# An antibody Fv against a threonyl-tRNA synthetase editing domain

A tyrosine stands out among the lysines and glutamates on one helical face of the target, a threonyl-tRNA synthetase editing domain-containing protein. All structures here are modelled, and every effect on binding is a computed judgement of the interface, never a measurement.

Target sequence: MRALILHANKFVTKVVRNSNKPFGIEPETVNEPVQEMNECIVAFFTVEKSDSENELEKLYSEIAKASKETGTKNLMISPFVHLSNNIAEPKKAKEFYEKMMKKFKDSEYVVDSSPFGYHKSLLLDVKGHPTSFRYREFNSGSK

Starting Fv: VH: DVQLQESGPSLVKPSQTLSLTCSVTGDSVKDLHLSWIRKFPGNRLEYMGYVENEELLGYNPSLKSRISITRDTSKNQYYLDLNSVTTEDTATYYCANKGGTYWGQGTLVTVSA VL: DIVLTQSPATLSVTPGNSVSLSCRASQSVGRPLHWYQQKSHESPRLLIKAISTLMSGIPSRFSGSGSGTDFTLSINSVETEDFGMYFCQQSQNDPPTFGGGTKLEIK

In silico complex, binder last:
């Protein structure tokens, strides 16, 4: 599992067109074509073929640490397939994304998500402090 | 169908350690984000702290080195230890998830000689 | 620590009337401001998360609003089951803190 974790002044996405349907999975229903969050942690993450609950838990912990260190409880959780050459099947990726959302919703965070299954435009105003940009990698086969 | 249940002594002597257990059913303690909260006589609520893992933990500074929160995933239990108690630690103690959707019934602990 | 000041301390109301409960923070909280109800001998019950998100199973007569340091819980047409204590809580800064509460009682 690979992730880019950002501390942002502003995150804005706009749905511009539907993605291709991954094997029997319908795109999420979109009630608002524009999503915006201010003063947030933005987590882009890519689910990889060999990922398990262990990698999901490690990523959860890294996002939670970023929230604690930056002092924001506002989280934008965004699926992103471009961090790896070894991406999981879309069905597995969606299941892991939904599990991550549940973990944060059951805790103290204010959580939004970018719609799965759409092409989206992005505006992202990342802060400039030393911990504003974090890359994390969790390799299921390395341990 | 998540349920939380506090257990432990109802009476503790000053200077002793208060030890409480939160038993969890319907989900795993490692997947719930639990915390301890207490309510004093007079209806004041105080957040005591939490442990999610070895690197994600936080204690109320007012409790500093007196508090320890641990968990046992094999028993599905979440624990509170509060050292060197005084009569000012008399309260109803709750375990709850950090999202606030699940609460135990609470247990009254009285600290007196 | 962020101090939450609730007012009034006690609010007497005739069932059927509407009320507003105030929560004021000592510094800006943002969105992580929550409302709980606690009846006598019961555990706290989360009513509203993140200023205005009504929890599942909570009657629509409850609503929340506010921003920055000033927040309000509104109850439209109070029912007899609504009497009890109401607490605001912030989770923006560690440690999370609770307000002193507002007691809603029958007039």
């Amino acid at each position: 599992m690979r992730a880019l974790i950002l501390h942002a002044n502003k995150f804005v996405t706009k749905v511009v067109r539907n993605s291709n349907k991954p094997f029997g999975i319908e795109p999420e229903t979109v009630n608002e074509p524009v999503q915006e969050m201010n003063e947030c942690i933005v987590a882009f993450f890519t689910v990889e073929k060999s990922d398990s609950e262990n990698e999901l838990e490690k990523l959860y912990s890294e996002i939670a640490k970023a929230s604690k260190e930056t002092g924001t409880k506002n989280l934008m959780i965004s699926p992103f397939v471009h961090l790896s050459n070894n991406i999981a099947e879309p069905k597995k990726a969606k299941e892991f994304y939904e599990k991550m959302m549940k973990k944060f919703k059951d805790s103290e965070y204010v959580v939004d998500s970018s719609p799965f299954g759409y092409h989206k435009s992005l505006l992202l105003d990342v802060k400039g402090h030393p911990t504003s940009f974090r890359y994390r990698e969790f390799n299921s086969g390395s341990k | 169908d998540v349920q939380l249940q506090e257990s432990g002594p109802s009476l503790v002597k000053p200077s002793q350690t208060l030890s409480l257990t939160c038993s969890v059913t319907g989900d795993s303690v490692k997947d719930l984000h639990l915390s301890w909260i207490r309510k004093f006589p007079g209806n004041r609520l105080e957040y005591m702290g939490y442990v999610e893992n070895e690197e994600l933990l936080g204690y109320n500074p007012s409790l500093k080195s007196r508090i320890s929160i641990t968990r046992d995933t094999s028993k599905n239990q979440y624990y509170l230890d509060l050292n060197s108690v005084t009569t000012e630690d008399t309260a109803t103690y709750y375990c709850a998830n950090k999202g606030g959707t699940y609460w135990g019934q609470g247990t009254l602990v009285t600290v007196s000689a | 620590d962020i101090v939450l000041t609730q007012s009034p301390a006690t609010l007497s109301v005739t069932p059927g009337n509407s009320v507003s409960l105030s929560c004021r923070a000592s510094q800006s909280v943002g969105r992580p401001l929550h409302w709980y109800q606690q009846k006598s001998h019961e555990s706290p019950r989360l009513l509203i998360k993140a200023i205005s998100t009504l929890m599942s199973g909570i009657p629509s007569r409850f609503s929340g609003s506010g921003s920055g340091t000033d927040f309000t819980l509104s109850i439209n047409s109070v029912e007899t089951e609504d009497f009890g204590m109401y607490f605001c809580q912030q989770s923006q800064n560690d440690p999370p803190t609770f307000g002193g509460g507002t007691k809603l009682e029958i007039k």

Binder residues are marked HC (heavy chain) or LC (light chain) and numbered sequentially along each chain. Unmarked residues belong to the target. Each variant is built on, and compared with, the incumbent, the best design so far.

## The light chain and the target loop

Q: What follows from mutating HC Lys98 to Asn, LC Lys49 to Trp and LC Ser91 to Glu?

A: The variant is expected to reduce affinity greatly, and the model cannot place it reliably. In CDR-H3, HC Lys98 forms a salt bridge with Glu108, while framework LC Lys49 hydrogen-bonds to the backbone of Lys105 and Ser107. Removing both positive charges and adding an acid near Glu108 plausibly suits this loop poorly.

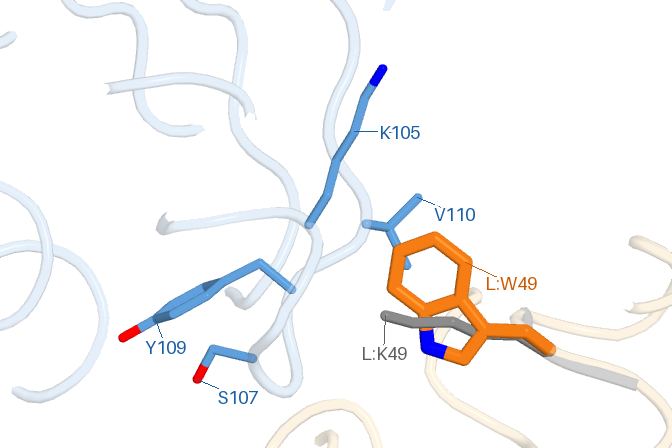
LC Lys49 to Trp, overlaid on the earlier pose near Lys105, Ser107, Tyr109 and Val110, with the old side chain gray, the new one orange and target residues blue. The close-ups each come from a single predicted structure, whose polar contacts are dashed; only those that persist from model to model count as bonds in the text.

Q: How does a variant with HC Asn53 to Gly, HC Gly58 to Lys and LC Lys49 to Thr fare?

A: It is expected to reduce affinity sharply, with no dependable pose. Glycine cannot make the side-chain hydrogen bond from HC Asn53 to Ser61, and threonine may be too short to reach the backbone as LC Lys49 does. HC Gly58 has no stable contact to lose.

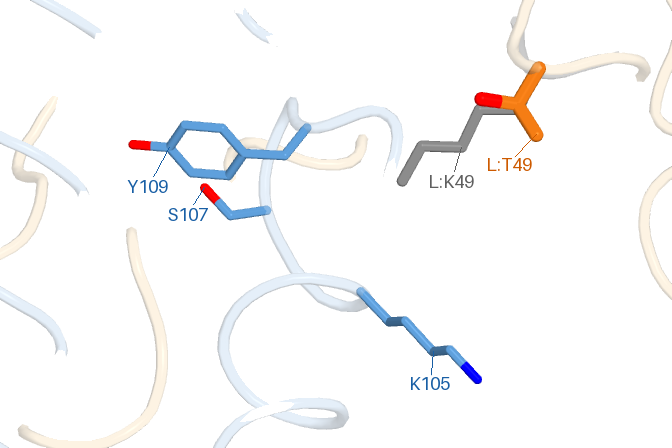
LC Lys49 to Thr, overlaid on the earlier pose near Lys105, Ser107 and Tyr109.

## The heavy chain along the helices

Q: What about HC Asp31 to Asn with HC Leu57 to Lys?

A: The pair is expected to enhance affinity and becomes the incumbent. In CDR-H1, HC Asp31 pairs with Lys103 but lies near the like-charged Glu57. Neutral asparagine only grazes both, so relief from repulsion may outweigh the lost salt bridge. HC Lys57 keeps the backbone hydrogen bond to Lys68. Elsewhere, HC Thr101 and HC Tyr102 gain hydrogen bonds to Asp106 and Lys102 respectively, while HC His33 loses those to Tyr60 and Lys103.

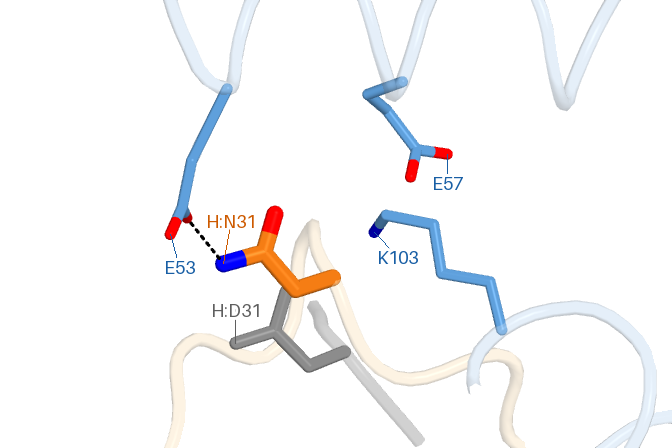
HC Asp31 to Asn beside Glu53, Glu57 and Lys103.

Q: What comes of HC Leu34 to Trp, HC Lys98 to Arg, LC Pro32 to Ala and LC Met55 to Glu?

A: Together they are expected to enhance affinity, and all are carried forward. The binder shifts, and HC Arg98 trades the Glu108 salt bridge for a hydrogen bond to Ser107 and packing against Asp106. HC Asp27 gains a salt bridge with Lys102, and HC Lys30 a backbone hydrogen bond to Lys103. LC Ala32 gives up the proline's packing on Lys73 and Val110, while HC 34 and LC 55 have no lasting target contact before or after. The gain may come from the new seating as a whole.

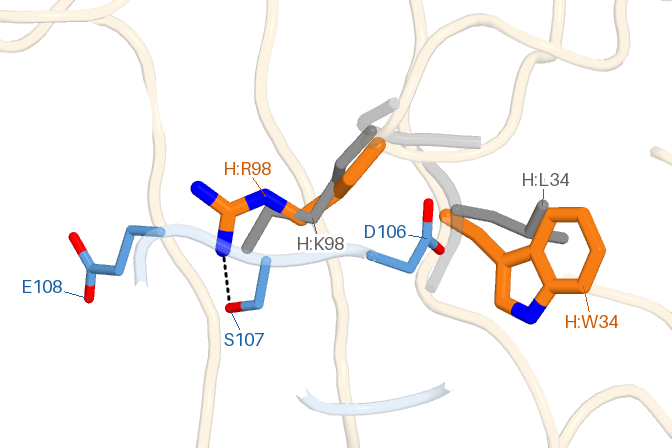
HC Lys98 to Arg and HC Leu34 to Trp, with Asp106, Ser107 and Glu108 and the old binder overlaid on the new pose.

Q: How do HC Asn31 to Tyr, HC Asn53 to Arg and HC Asn97 to Glu affect the design?

A: They are expected to reduce affinity markedly, leaving the pose uncertain. In the incumbent, HC Asn31 rests against Lys99, HC Asn53 bonds to Ser61 and HC Asn97 to Asp106. The larger replacements may crowd the helices, and glutamate could repel Asp106.

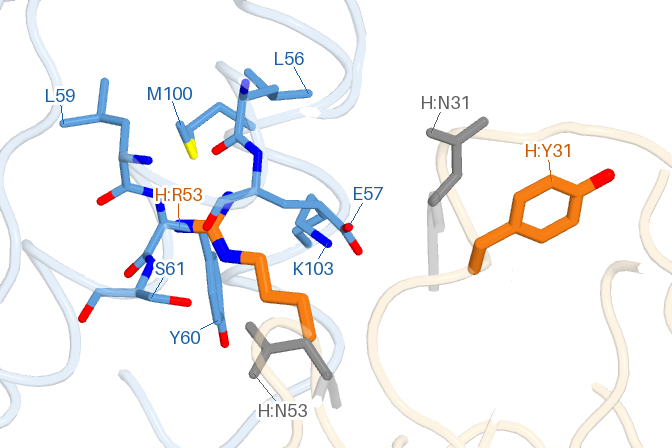
HC Asn53 to Arg and HC Asn31 to Tyr, overlaid on the earlier pose near Glu57, Tyr60, Ser61 and Lys103.

Q: And HC Lys30 to His, HC Leu32 to His and HC Leu56 to Tyr?

A: This set is expected to reduce affinity steeply, and no trustworthy pose emerges. HC Lys30 lies against Glu57, HC Leu32 against Lys102 and Asp106, and HC Leu56, in CDR-H2, against Tyr60, Ser61 and Ala64. Rigid rings may fit these surfaces less well than aliphatic chains do.

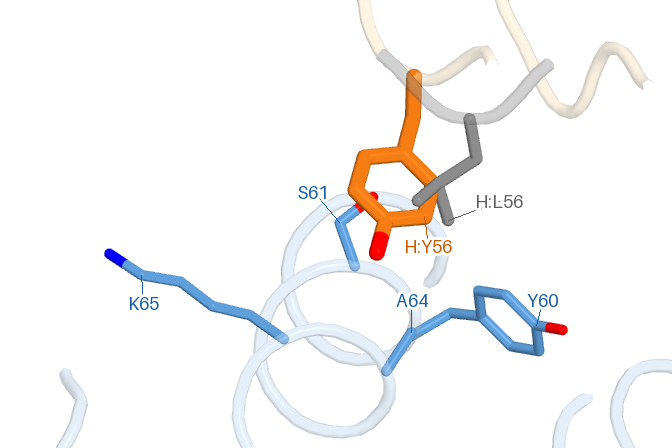
HC Leu56 to Tyr with Tyr60, Ser61, Ala64 and Lys65.

Q: What is the effect of HC Asp27 to Leu, HC Asn53 to Phe and HC Leu56 to Val?

A: The variant is expected to reduce affinity by a wide margin. HC Leu27 loses the Lys102 salt bridge, and HC Phe53 replaces a hydrogen bond with packing on Glu57 and Ser61. In the shifted pose, HC Val56 leaves Tyr60, HC His33 loses its hydrogen bonds to Lys103, and HC Arg98 approaches the like-charged Lys73. The new packing apparently cannot offset these costs.

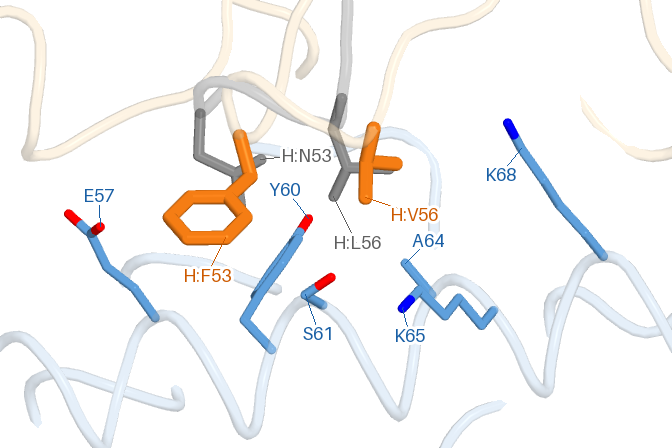
HC Asn53 to Phe and HC Leu56 to Val with Glu57, Tyr60, Ser61 and Ala64.

## The rim of the site and Asp106

Q: Where do HC Lys30 to Arg, HC Leu56 to Val, HC Arg98 to Trp and HC Gly99 to Ser lead?

A: They are expected to reduce affinity, despite new contacts. HC Arg30 adds a salt bridge with Glu57 and a hydrogen bond to Asn54, HC Ser99 adds a hydrogen bond to Asp106, and HC Val56 preserves the leucine's packing. However, HC Trp98 loses the hydrogen bond to Ser107, and HC Glu52 loses those to Tyr60 and Ser107. These losses may dominate.

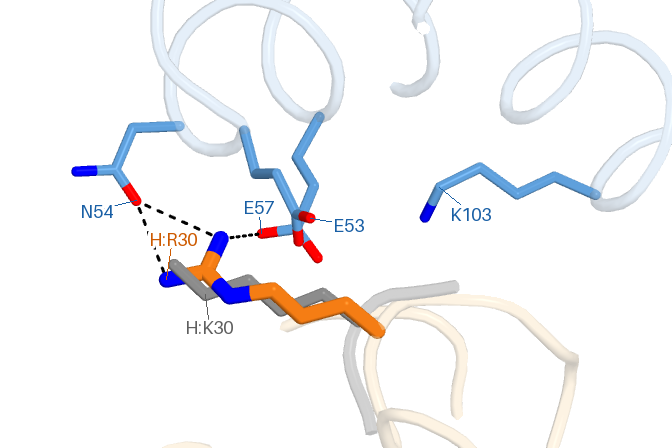
HC Lys30 to Arg with Glu53, Asn54, Glu57 and Lys103.

Q: What do LC Ala32 to Pro and LC Thr53 to Ser do?

A: They are expected to leave affinity essentially unchanged, so the incumbent stays. Neither position, in CDR-L1 and CDR-L2 respectively, holds a steady target contact, and restoring the proline does not restore its earlier packing.

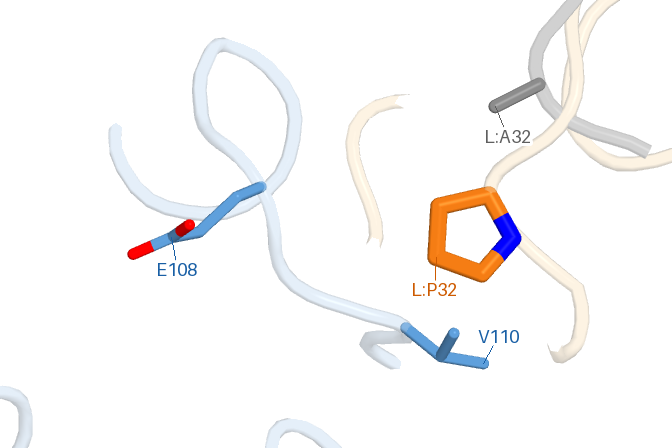
LC Ala32 to Pro with Glu108 and Val110.

Q: How about HC Ser28 to Val, HC Lys30 to Arg, HC Asn31 to Val and HC Arg98 to Ser?

A: The combination is expected to reduce affinity heavily, and its placement is unreliable. Serine probably cannot reach Asp106 and Ser107 as HC Arg98 does. The valines replace polar residues near Glu53 and Lys99. HC Arg30 fitted in an earlier variant, making it a less likely cause.

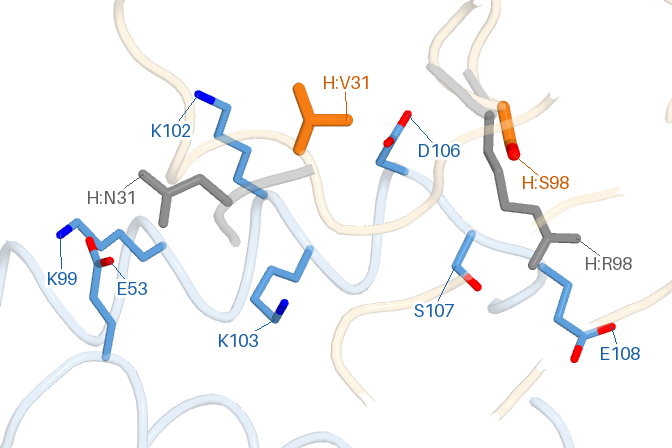
HC Arg98 to Ser and HC Asn31 to Val, overlaid on the earlier pose near Lys99, Asp106, Ser107 and Glu108.

Q: What results from HC Asp27 to Ser, HC Ser28 to Pro, HC Leu56 to Met and HC Gly99 to Asp?

A: These are expected to reduce affinity greatly, without a convincing pose. HC Ser27 cannot form the Lys102 salt bridge, and HC Asp99 puts an acid where the backbone bonds to Asp106, inviting repulsion. Proline may also distort CDR-H1, and the methionine's part is unclear.

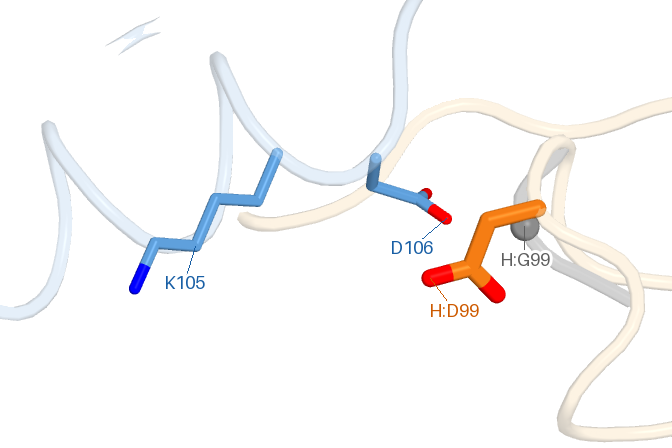
HC Gly99 to Asp, overlaid on the earlier pose near Lys105 and Asp106.

## Between Tyr60 and Lys103

Q: What happens with HC His33 to Asn, HC Asn53 to Val and HC Gly99 to Met?

A: The trio is expected to enhance affinity and becomes the incumbent. HC Asn33 keeps the histidine's hydrogen bonds to Lys103 and Asp106, and bonds to Tyr60 where the ring packed against it. HC Val53 exchanges the Ser61 bond for packing on Glu57. HC Met99 retains the backbone bond to Asp106 and adds packing on Asp106 and Ser107. HC Leu32 and HC Glu52 gain backbone hydrogen bonds to Lys103, suggesting a closer fit overall.

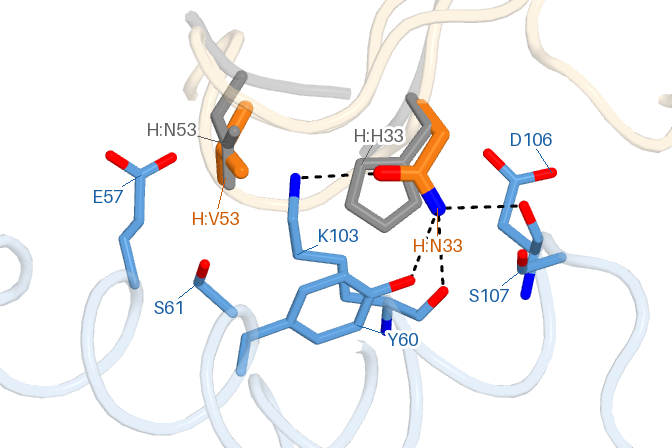
HC His33 to Asn and HC Asn53 to Val with Glu57, Tyr60, Ser61, Lys103 and Asp106.

Q: How does the design respond to HC Asp27 to Ala, HC Asn33 to Gln, HC Asn97 to Gly and HC Arg98 to Met?

A: The mutations are expected to reduce affinity sharply, and the model finds no secure pose. They remove side chains that bond to Lys102, Asp106, Ser107 and Glu108, with which HC Arg98 now forms a salt bridge. Glutamine keeps the amide of HC Asn33 but may be too long for its network.

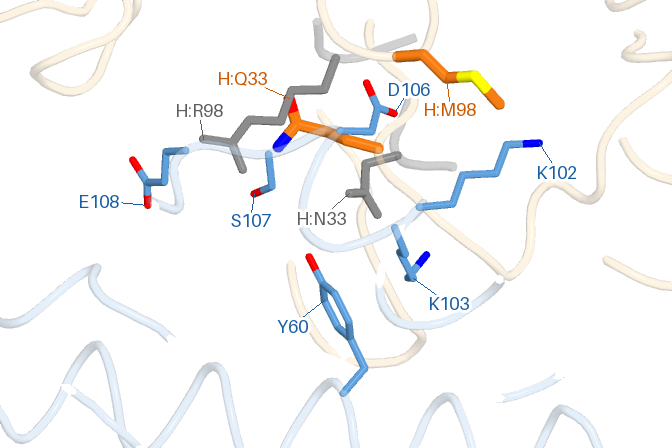
HC Asn33 to Gln and HC Arg98 to Met, overlaid on the earlier pose near Tyr60, Lys103, Asp106 and Glu108.

Q: What of HC Glu52 to Arg with HC Met99 to Gln?

A: This pair is expected to reduce affinity severely, with the pose in doubt. HC Glu52 hydrogen-bonds to Tyr60 and Ser107, so arginine may disrupt that geometry while bringing positive charge near Lys103. Glutamine may also pack against Asp106 and Ser107 less well than methionine.

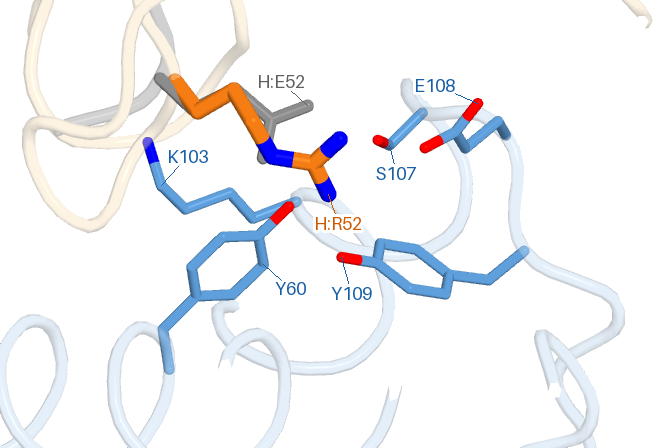
HC Glu52 to Arg, overlaid on the earlier pose near Tyr60, Lys103 and Ser107.

Q: What is the outcome of HC Lys30 to Asn, HC Asn33 to Asp and HC Arg98 to Asn?

A: They are expected to reduce affinity by a large amount, and no reliable complex is modelled. Positive charges disappear beside Glu53, Glu57 and Glu108. Aspartate matches the shape of HC Asn33 but lacks its side-chain hydrogen-bond donor, probably needed by the target backbone.

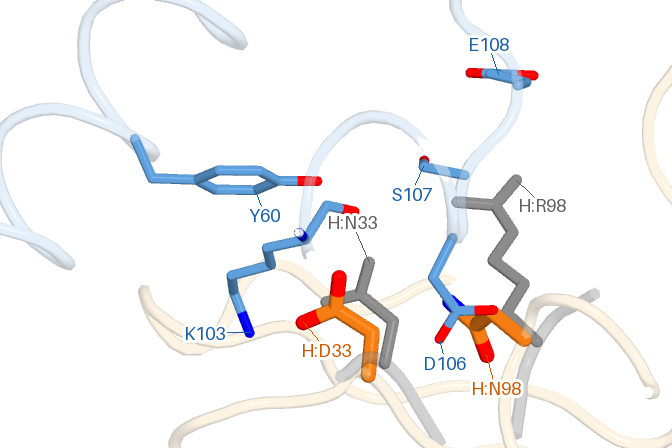
HC Asn33 to Asp and HC Arg98 to Asn, overlaid on the earlier pose near Tyr60, Lys103, Asp106 and Glu108.

Q: How do HC Asn33 to His, HC Met99 to Gly and LC Pro96 to Ser compare?

A: The variant is expected to reduce affinity greatly. The binder moves, HC His33 holds Tyr60 but not Lys103 or Asp106, and HC Gly99 keeps just a backbone bond to Asp106. HC Lys30 loses its grip on Glu53, Glu57 and Lys103, while LC Ser96 merely brushes Glu108. Both restored residues worked in an earlier incumbent, so the fault may lie in pairing them with HC Val53, or in the serine.

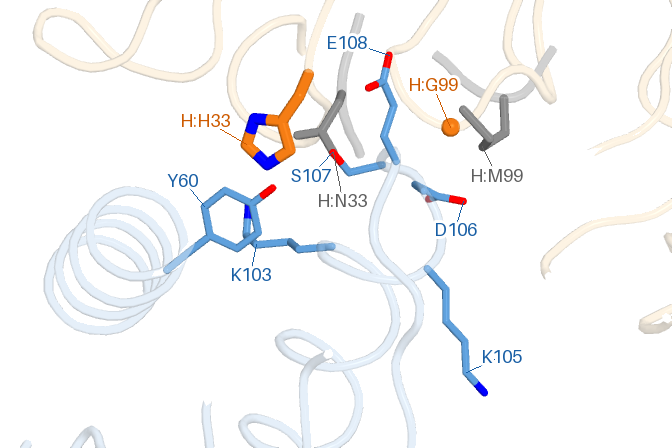
HC Asn33 to His and HC Met99 to Gly with Tyr60, Lys103, Asp106 and Ser107.

## The whole interface

The best design is the variant that introduced HC Asn33, HC Val53 and HC Met99. It also inherits HC Asn31, HC Trp34, HC Lys57, HC Arg98, LC Ala32 and LC Glu55. Its interface is confidently modelled, and it is expected to bind far better than the starting Fv.

Final Fv: VH: DVQLQESGPSLVKPSQTLSLTCSVTGDSVKNLNWSWIRKFPGNRLEYMGYVEVEELKGYNPSLKSRISITRDTSKNQYYLDLNSVTTEDTATYYCANRMGTYWGQGTLVTVSA VL: DIVLTQSPATLSVTPGNSVSLSCRASQSVGRALHWYQQKSHESPRLLIKAISTLESGIPSRFSGSGSGTDFTLSINSVETEDFGMYFCQQSQNDPPTFGGGTKLEIK

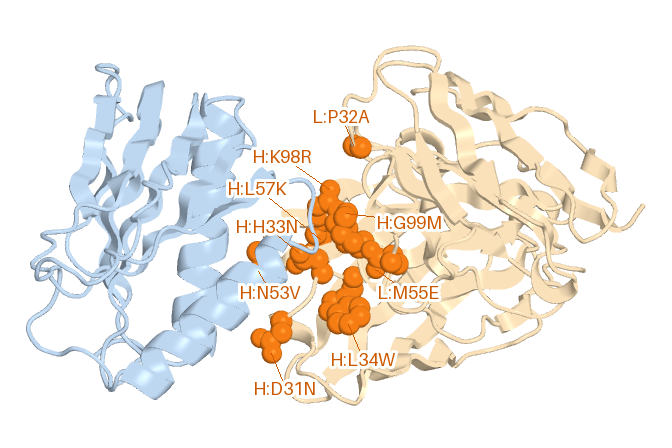
The final complex, with the target pale blue, the binder pale orange and side chains that differ from the start as orange spheres.

Mutations always came in groups, so preferences at individual positions are inferences. The predictions favor an interface carried by the heavy chain and centered on Tyr60, Lys103 and Asp106. They favor a compact amide at HC 33 bonding to that cluster, supported by glutamate at HC 52 and asparagine at HC 97. Around it, they favor aspartate at HC 27 for Lys102, a long basic side chain at HC 30 for Glu53 and Glu57, and arginine at HC 98 for Ser107 and Glu108. Aliphatic residues supply packing: leucine at HC 32 and HC 56, valine at HC 53 and methionine at HC 99.

They disfavor acids at HC 97 or HC 99 beside Asp106, charge reversal at HC 52, loss of the charges at HC 27 or HC 98, and large aromatic rings at HC 53 or HC 56.